Biochemist: What catches my eye on this target is a phenylalanine on a helix, its ring open to a partner and close to a second phenylalanine on a neighboring strand. The target is a bleomycin resistance protein from an uncultured Litoreibacter species.
Target sequence: MPIEPFLDCRDVAVSVEFYTKVLDFELVVVPDPDPQQFGSRYAAVSRDGDILHLSSHRREDGAFGASIYVRVENVDELCERFVENGIKLSVPDGGKTPVNQTWGMREIGFRDPDGNKLTFGQTIA
The binder is a 68-residue miniprotein.
Starting binder sequence: HKRRVKRVLNVPSKSEESAEEFIRELLQYLGVGDDYRIRFLEERRYSEDGRVFIFEVEFDEDELRWLQ

Here is the predicted structure of the unmutated complex.
């Protein structure tokens, strides 16, 4: 049963823009336009059946920098699309090109606007 | 004829109680009726101060309204 992570965001609208426009996720729960509603600070995005929940409700955990692993079929093709969407492949998170790791995965990592880390990995075979 | 589904949620929070309360508010917002179950599975740490609580949530699939 796949785990559906929640990511803390400073601004859910900014995060939705990043995940949908840069990382090629689909928006599946739109933030409520009424700022007084619970849903104005919540969204959900999906990619290939992987669901991410985005919240700026700040449940006082205060911790940004969650780490999310997303399995993909072709990490090189994905990275090419990210570059076409305007992402700069930054160095801190393996921002050059996907890398073959000794544990059998070819991976590349990015940070979202709030510092959450997303690693995209393809099985080497 | 309702299909029951189980989802596993990974919720950063200061406490199990705060995480469960957030999940209940979220389910209400998403239009899930009163026939759902929340079961705490485990707590994990992802940093010195970062805690995440993992829950199993069970509800009727057709009550969830994505992109209403």
């Amino acid at each position: 049963m796949p785990i559906e992570p929640f990511l803390d965001c400073r601004d859910v609208a900014v995060s939705v823009e990043f995940y949908t426009k840069v990382l090629d996720f689909e928006l599946v729960v739109v933030p409520d336009p009424d700022p007084q509603q619970f849903g104005s600070r919540y969204a959900a995005v999906s990619r290939d059946g992987d669901i991410l929940h985005l919240s700026s409700h700040r449940r006082e955990d205060g911790a940004f920098g969650a780490s999310i692993y997303v399995r993909v079929e072709n990490v090189d093709e994905l990275c090419e699309r990210f570059v076409e969407n305007g992402i700069k492949l930054s160095v801190p998170d393996g921002g050059k090109t996907p890398v073959n790791q000794t544990w059998g995965m070819r991976e590349i990592g990015f940070r979202d606007p709030d510092g959450n880390k997303l690693t995209f990995g393809q099985t080497i075979a | 004829h309702k299909r029951r589904v189980k989802r596993v949620l990974n919720v950063p929070s200061k406490s199990e109680e705060s995480a469960e309360e957030f999940i209940r508010e979220l389910l209400q917002y998403l239009g899930v009726g009163d026939d759902y179950r929340i079961r705490f599975l485990e707590e994990r740490r992802y940093s010195e101060d970062g805690r995440v609580f993992i829950f199993e949530v069970e509800f009727d699939e057709d009550e969830l309204r994505w992109l209403q």

Structural biologist: Those rings are the target's F38 and F6. The binder's first helix covers F38 with F22, E25, L26 and Y29, while its first strand runs along target residues M1 to F6. Every structure and every outcome we discuss is a model's prediction; nothing here comes from an experiment.

Biochemist: Start with R44Q, on the binder's second strand. R44 has no lasting contact with the target. Does R44Q impair binding?

Structural biologist: Yes, binding is predicted to be greatly impaired. The model can't place Q44 reliably, so there are no new contacts to read. The substitution removes a positive charge, but the old contacts don't explain so large a loss. The starting design remains the incumbent.

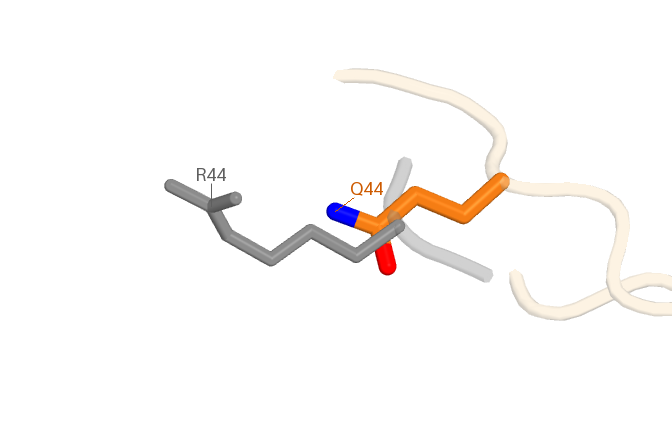
R44Q on the binder, old side chain gray and new one orange, with no target residue (blue) close enough to be drawn. Throughout, dashed lines are the polar contacts of just the one model drawn; the discussion ignores those that don't recur across predictions.

Biochemist: Next, E25Q on the first helix, where E25 rests against the target's F38. Judge the variant: does binding drop?

Structural biologist: Yes, it is predicted to drop a long way, and the interface is no longer modelled with confidence. Q25 is nearly the same size as E25 but uncharged, so the lost charge may matter, though no charged partner shows in the contacts. The incumbent stays.

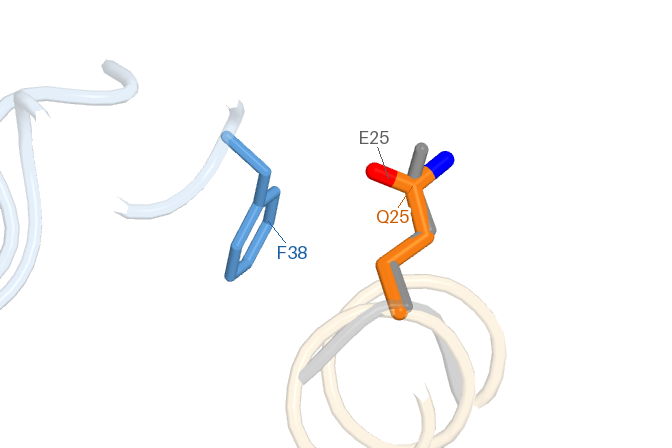
E25Q laid onto the earlier design's pose, beside the target's F38.

Biochemist: One helical turn on, Y29 lies against F38 and G39. Hey, Y29S: good idea or bad idea for binding?

Structural biologist: Bad idea; predicted binding falls sharply, with no dependable pose for S29. Serine is small and has no ring, so it probably can't cover F38 as tyrosine does. The incumbent is unchanged.

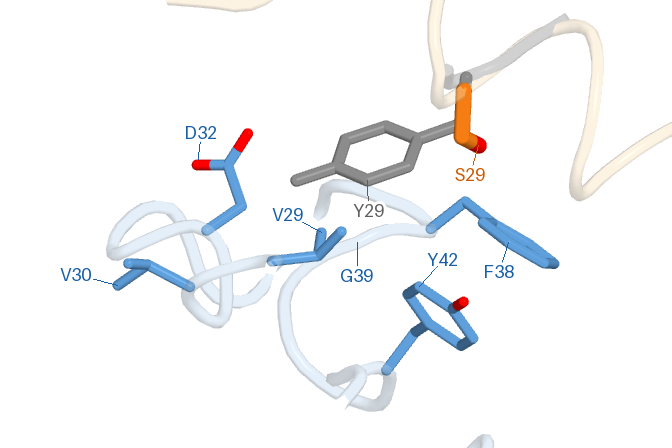
Y29S laid onto the earlier design's pose, near the target's V29, V30, D32, F38, G39 and Y42.

Biochemist: Q28 is on the same helix but has no steady contact. I'd be much obliged if you could tell me whether Q28N improves the affinity.

Structural biologist: Yes, predicted affinity improves. N28 doesn't touch the target either. Elsewhere, the binder's Y29 gains a hydrogen bond to the target's D32, while Y46 loses its packing against A63. The new bond may help, but how N28 would bring it about isn't clear. Q28N is carried forward in the new incumbent.

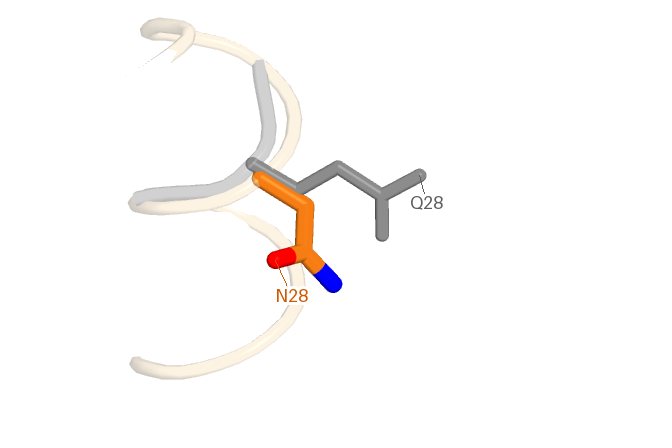
Q28N on the binder's first helix, with no target residue close enough to be drawn.

Biochemist: Then G50R, on the third strand. G50 makes no steady contact. Does G50R impair binding to the target?

Structural biologist: Yes, a severe loss is predicted, and R50 has no trustworthy placement. Arginine is far bulkier than glycine, so it may not fit here in this version of the binder. The incumbent keeps G50.

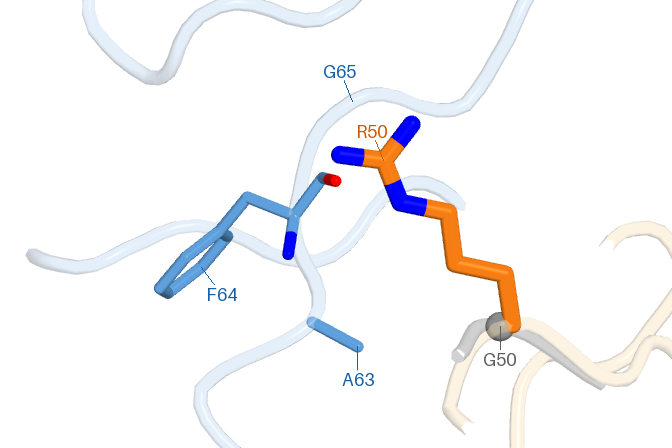
G50R laid onto the earlier design's pose, near the target's A63, F64 and G65.

Biochemist: E56, also on the third strand, only grazes the target's M1. Judge the E56Y variant: does binding drop?

Structural biologist: Yes, it is predicted to drop, though less drastically than in the other losses so far. Y56 does settle against M1, but the binder's W66 lets go of V29. The gain at one edge may not repay the loss at another. E56 stays in the incumbent.

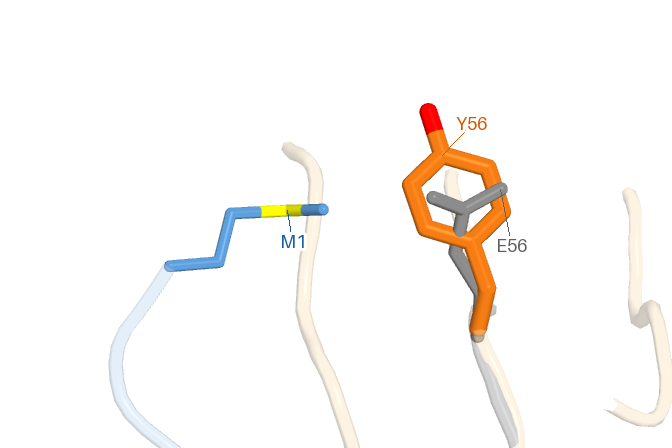
E56Y beside the target's M1.

Biochemist: P12 ends the first strand, against the target's F6. Hey, P12W: good idea or bad idea?

Structural biologist: Bad idea; the model expects much weaker binding and offers no reliable contacts for W12. Tryptophan is much larger than proline, and there may be no room for it. The incumbent keeps P12.

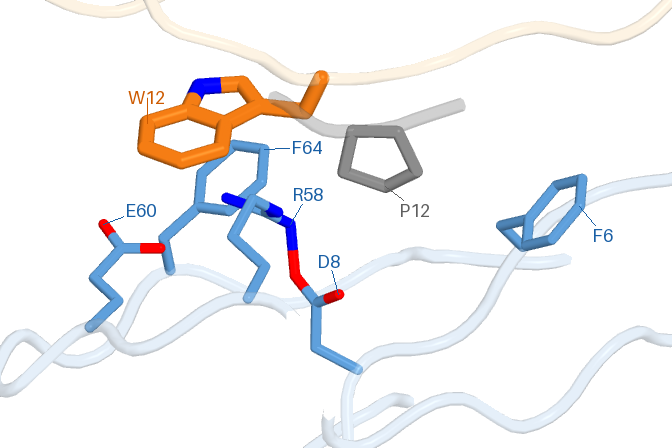
P12W near the target's F6, D8, R58, E60 and F64.

Biochemist: Back to E25, still against F38. Would E25I improve the affinity?

Structural biologist: No, predicted affinity drops steeply, again without a confident interface. Isoleucine is greasy and glutamine is polar, yet both fail here. What they share is the missing negative charge, which fits the earlier inference without proving it. E25 stays in the incumbent.

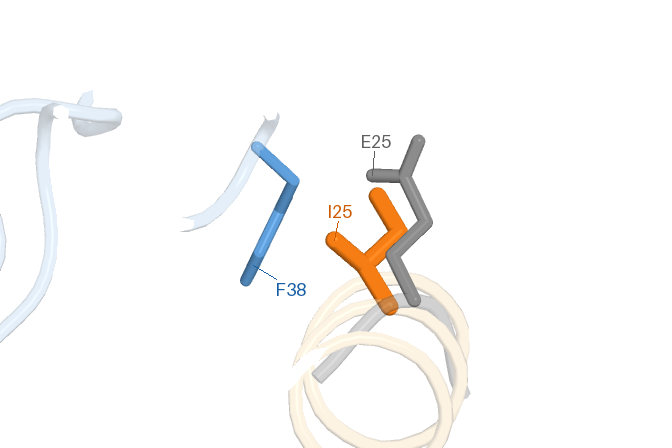
E25I laid onto the earlier design's pose, beside the target's F38.

Biochemist: Now three substitutions together: S13A, D34G and Y46P. S13 grazes the target's R59 and D61, D34 has no steady contact, and Y46 hydrogen-bonds to the backbone of A63 and lies against G65 and A66. Does the set impair binding?

Structural biologist: Yes, very strongly by prediction, with no usable pose for any of the three. Proline can't replace tyrosine's ring or hydroxyl, so Y46P is a plausible contributor, but the set can't be pulled apart. The incumbent is unchanged.

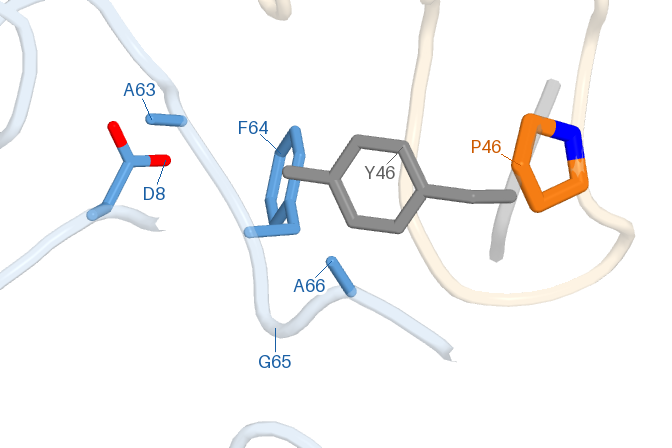
Y46P near the target's D8, A63, F64, G65 and A66.

Biochemist: On the first strand, V8 nestles against M1 and I3 and pairs backbone to backbone with E4. Judge V8K: does binding drop?

Structural biologist: Yes, a large drop is predicted, even though K8 keeps all of those contacts. Elsewhere, Y29 loses its hydrogen bond to D32 and Y46 its packing on G65. A charged lysine probably suits the greasy M1 and I3 less well than valine. V8 stays in the incumbent.

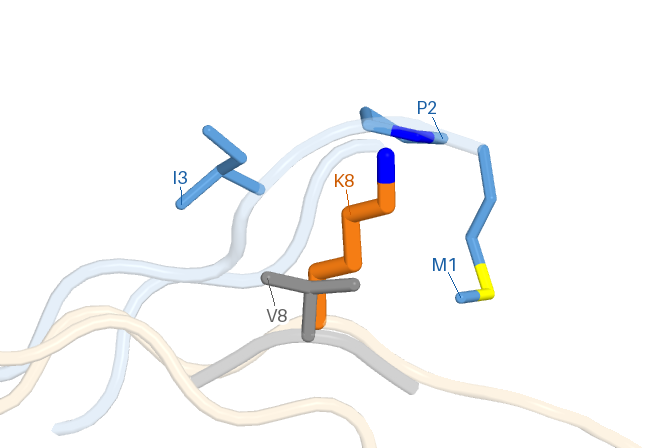
V8K beside the target's M1, P2 and I3.

Biochemist: Two residues along, N10 touches I3 and P5 and shares backbone hydrogen bonds with E4 and F6. Hey, N10A: good idea or bad idea?

Structural biologist: Good idea; predicted affinity rises. A10 gives up the side-chain packing but keeps the backbone bonds. K14 gains contact with D61, and Y46 loses G65. Asparagine's polar side chain may have added little beside I3 and P5. N10A joins Q28N in the new incumbent.

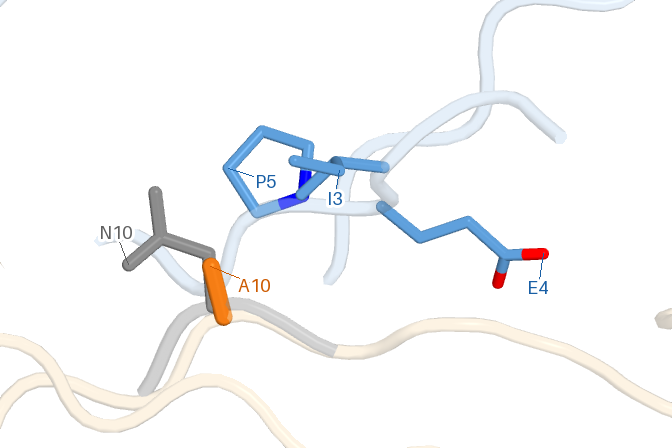
N10A beside the target's I3, E4 and P5.

Biochemist: E21 is on the first helix, without a steady contact. Does E21N improve the affinity?

Structural biologist: No, predicted affinity is steady. N21 makes no lasting contact either, which fits a position that does little at the interface. The incumbent keeps E21.

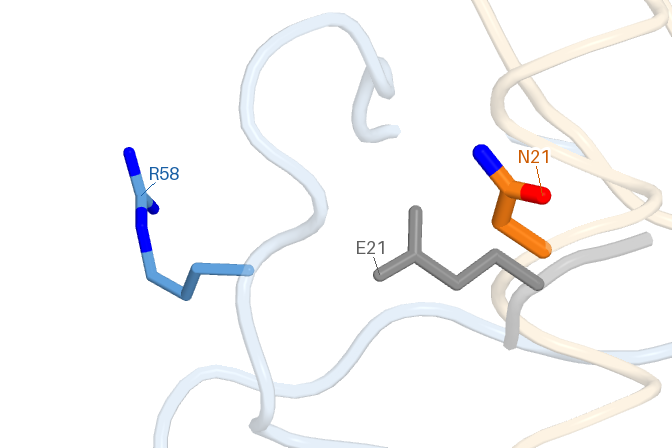
E21N, with the target's R58 nearby.

Biochemist: Another trio: R7I, L9M and L26H. R7 forms a salt bridge with E4, L9 covers E4 and F6, and L26 sits among F6, F38 and Y42. Does this impair binding?

Structural biologist: Yes, severely, by prediction. I7 merely brushes M1, P2 and E4, and M9 touches F6 and H53. H26 keeps its old neighbors and adds S55, with a hydrogen bond, and H57. Yet F22 loses F38 and H57. Losing the salt bridge to E4 may hurt, but the three changes can't be separated. The incumbent stands.

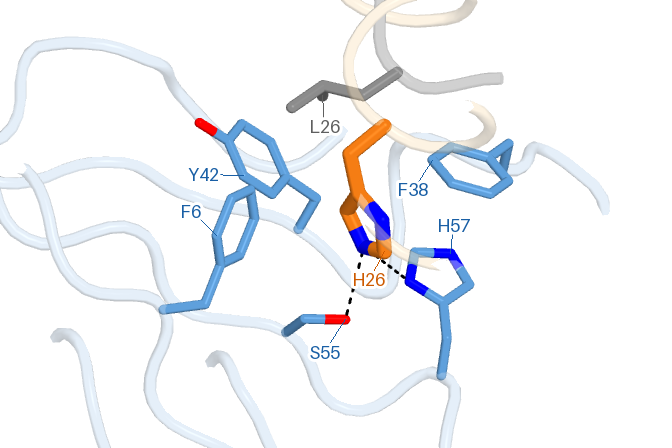
L26H among the target's F6, F38, Y42, S55 and H57.

Biochemist: Next, G33T, R44Q and Y46P together. G33 has no steady contact, R44 now skims I3, and Y46 rests only on A66. Judge the set: does binding drop?

Structural biologist: No, it is predicted to hold steady. None of the three new residues keeps a lasting contact. Y29 loses its bond to D32, while L30 reaches V29, W66 reaches I51, and L67 pairs with the backbone of V28. Those gains may offset the losses. With no improvement, the incumbent stays.

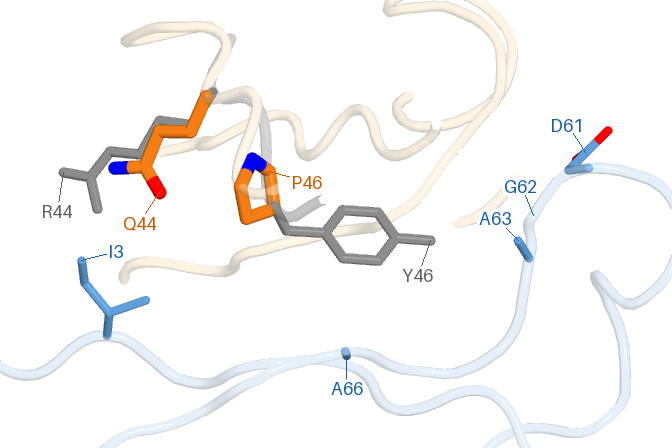
Y46P and R44Q near the target's I3, D61, G62, A63 and A66.

Biochemist: L9 on its own, then, against E4 and F6. Hey, L9A: good idea or bad idea?

Structural biologist: Neither, really; predicted binding holds steady. A9 still touches F6 but not E4, and K14 drops D61. The smaller greasy side chain seems to be enough here. The incumbent keeps L9.

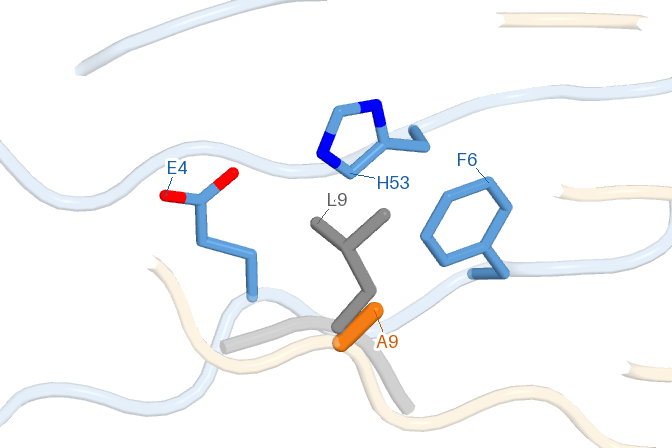
L9A near the target's E4, F6 and H53.

Biochemist: G50R returns, now with D49N and F59Y. None of the three original residues has a steady contact. Does the set improve the affinity?

Structural biologist: Yes, predicted affinity improves. R50 now lies against F64 and hydrogen-bonds to the backbone of G65, while N49 and Y59 touch nothing steadily. K14 loses D61 and Y46 loses A66. The arginine's contacts are a plausible source of the gain, but no design isolates it. All three substitutions are carried forward.

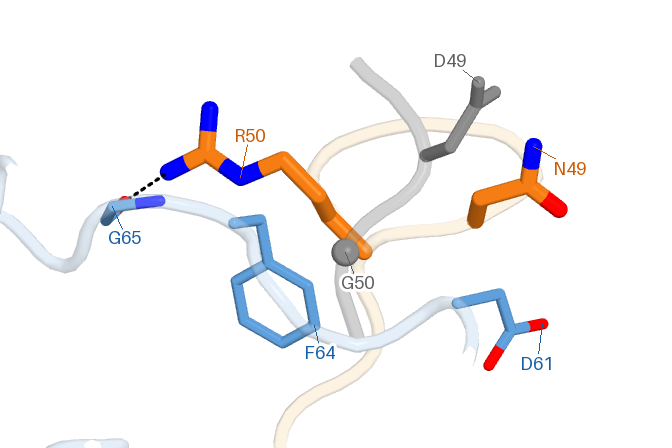
G50R and D49N near the target's D61, F64 and G65.

Biochemist: And E16R, D62T and E63M together, all at positions without steady contacts. Does this set impair binding?

Structural biologist: No; binding is predicted to be left intact. R16, T62 and M63 don't settle on the target either, consistent with positions away from the main contacts. The incumbent is unchanged.

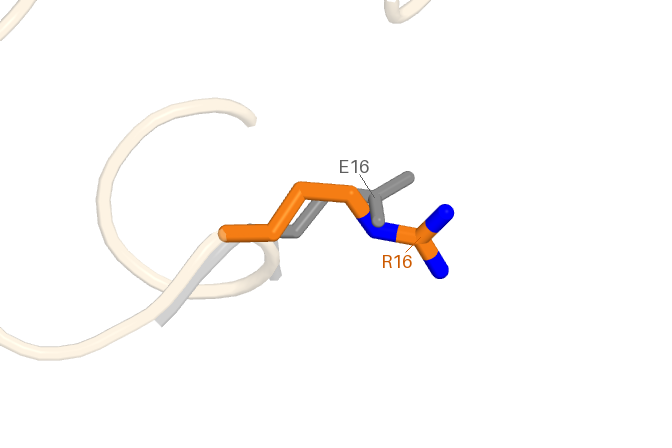
E16R on the binder's first helix, with no target residue close enough to be drawn.

Biochemist: So which design finishes on top?

Structural biologist: The one carrying Q28N, N10A, D49N, G50R and F59Y, predicted to bind far better than the start.
Final binder sequence: HKRRVKRVLAVPSKSEESAEEFIRELLNYLGVGDDYRIRFLEERRYSENRRVFIFEVEYDEDELRWLQ

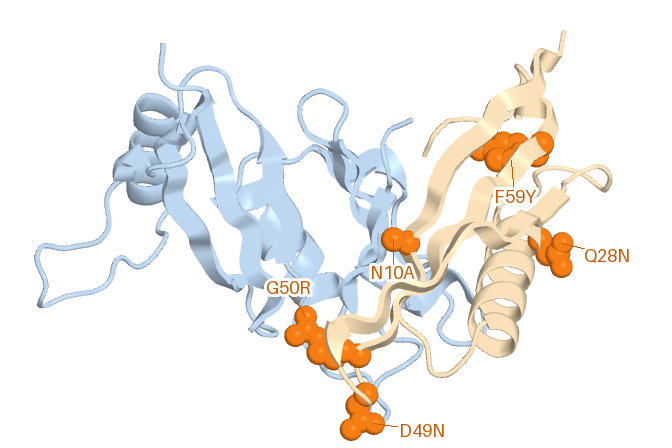
The whole final complex, target pale blue and binder pale orange, with the side chains that differ from the start as orange spheres.

Biochemist: What does this target want from a binder, then?

Structural biologist: The predictions favor a first strand that pairs with the backbone of E4 and F6. Along it, position 8 wants a greasy side chain beside M1 and I3, not lysine. Alanine serves well at 10 and is tolerated at 9. Position 12 favors proline over tryptophan. R7's salt bridge with E4 looks worth keeping, though its loss was only tested in a trio.

On the helix, Y29 should keep its ring over F38, and E25 should stay: neither glutamine nor isoleucine replaces it. L26 fits the greasy pocket of F6, F38 and Y42, but histidine there was never tested alone.

At the far edge, arginine at 50 can reach F64 and G65, yet it is predicted to hurt alone in an earlier incumbent and to help only alongside D49N and F59Y in a later one. Positions 44 and 46 also depend on context: R44Q is costly alone in the starting design, and Y46P sits in one failing trio, yet both are tolerated together with G33T later. What to avoid, then, is charge against M1 and I3, excess bulk at 12, and the loss of Y29's ring or E25's acid.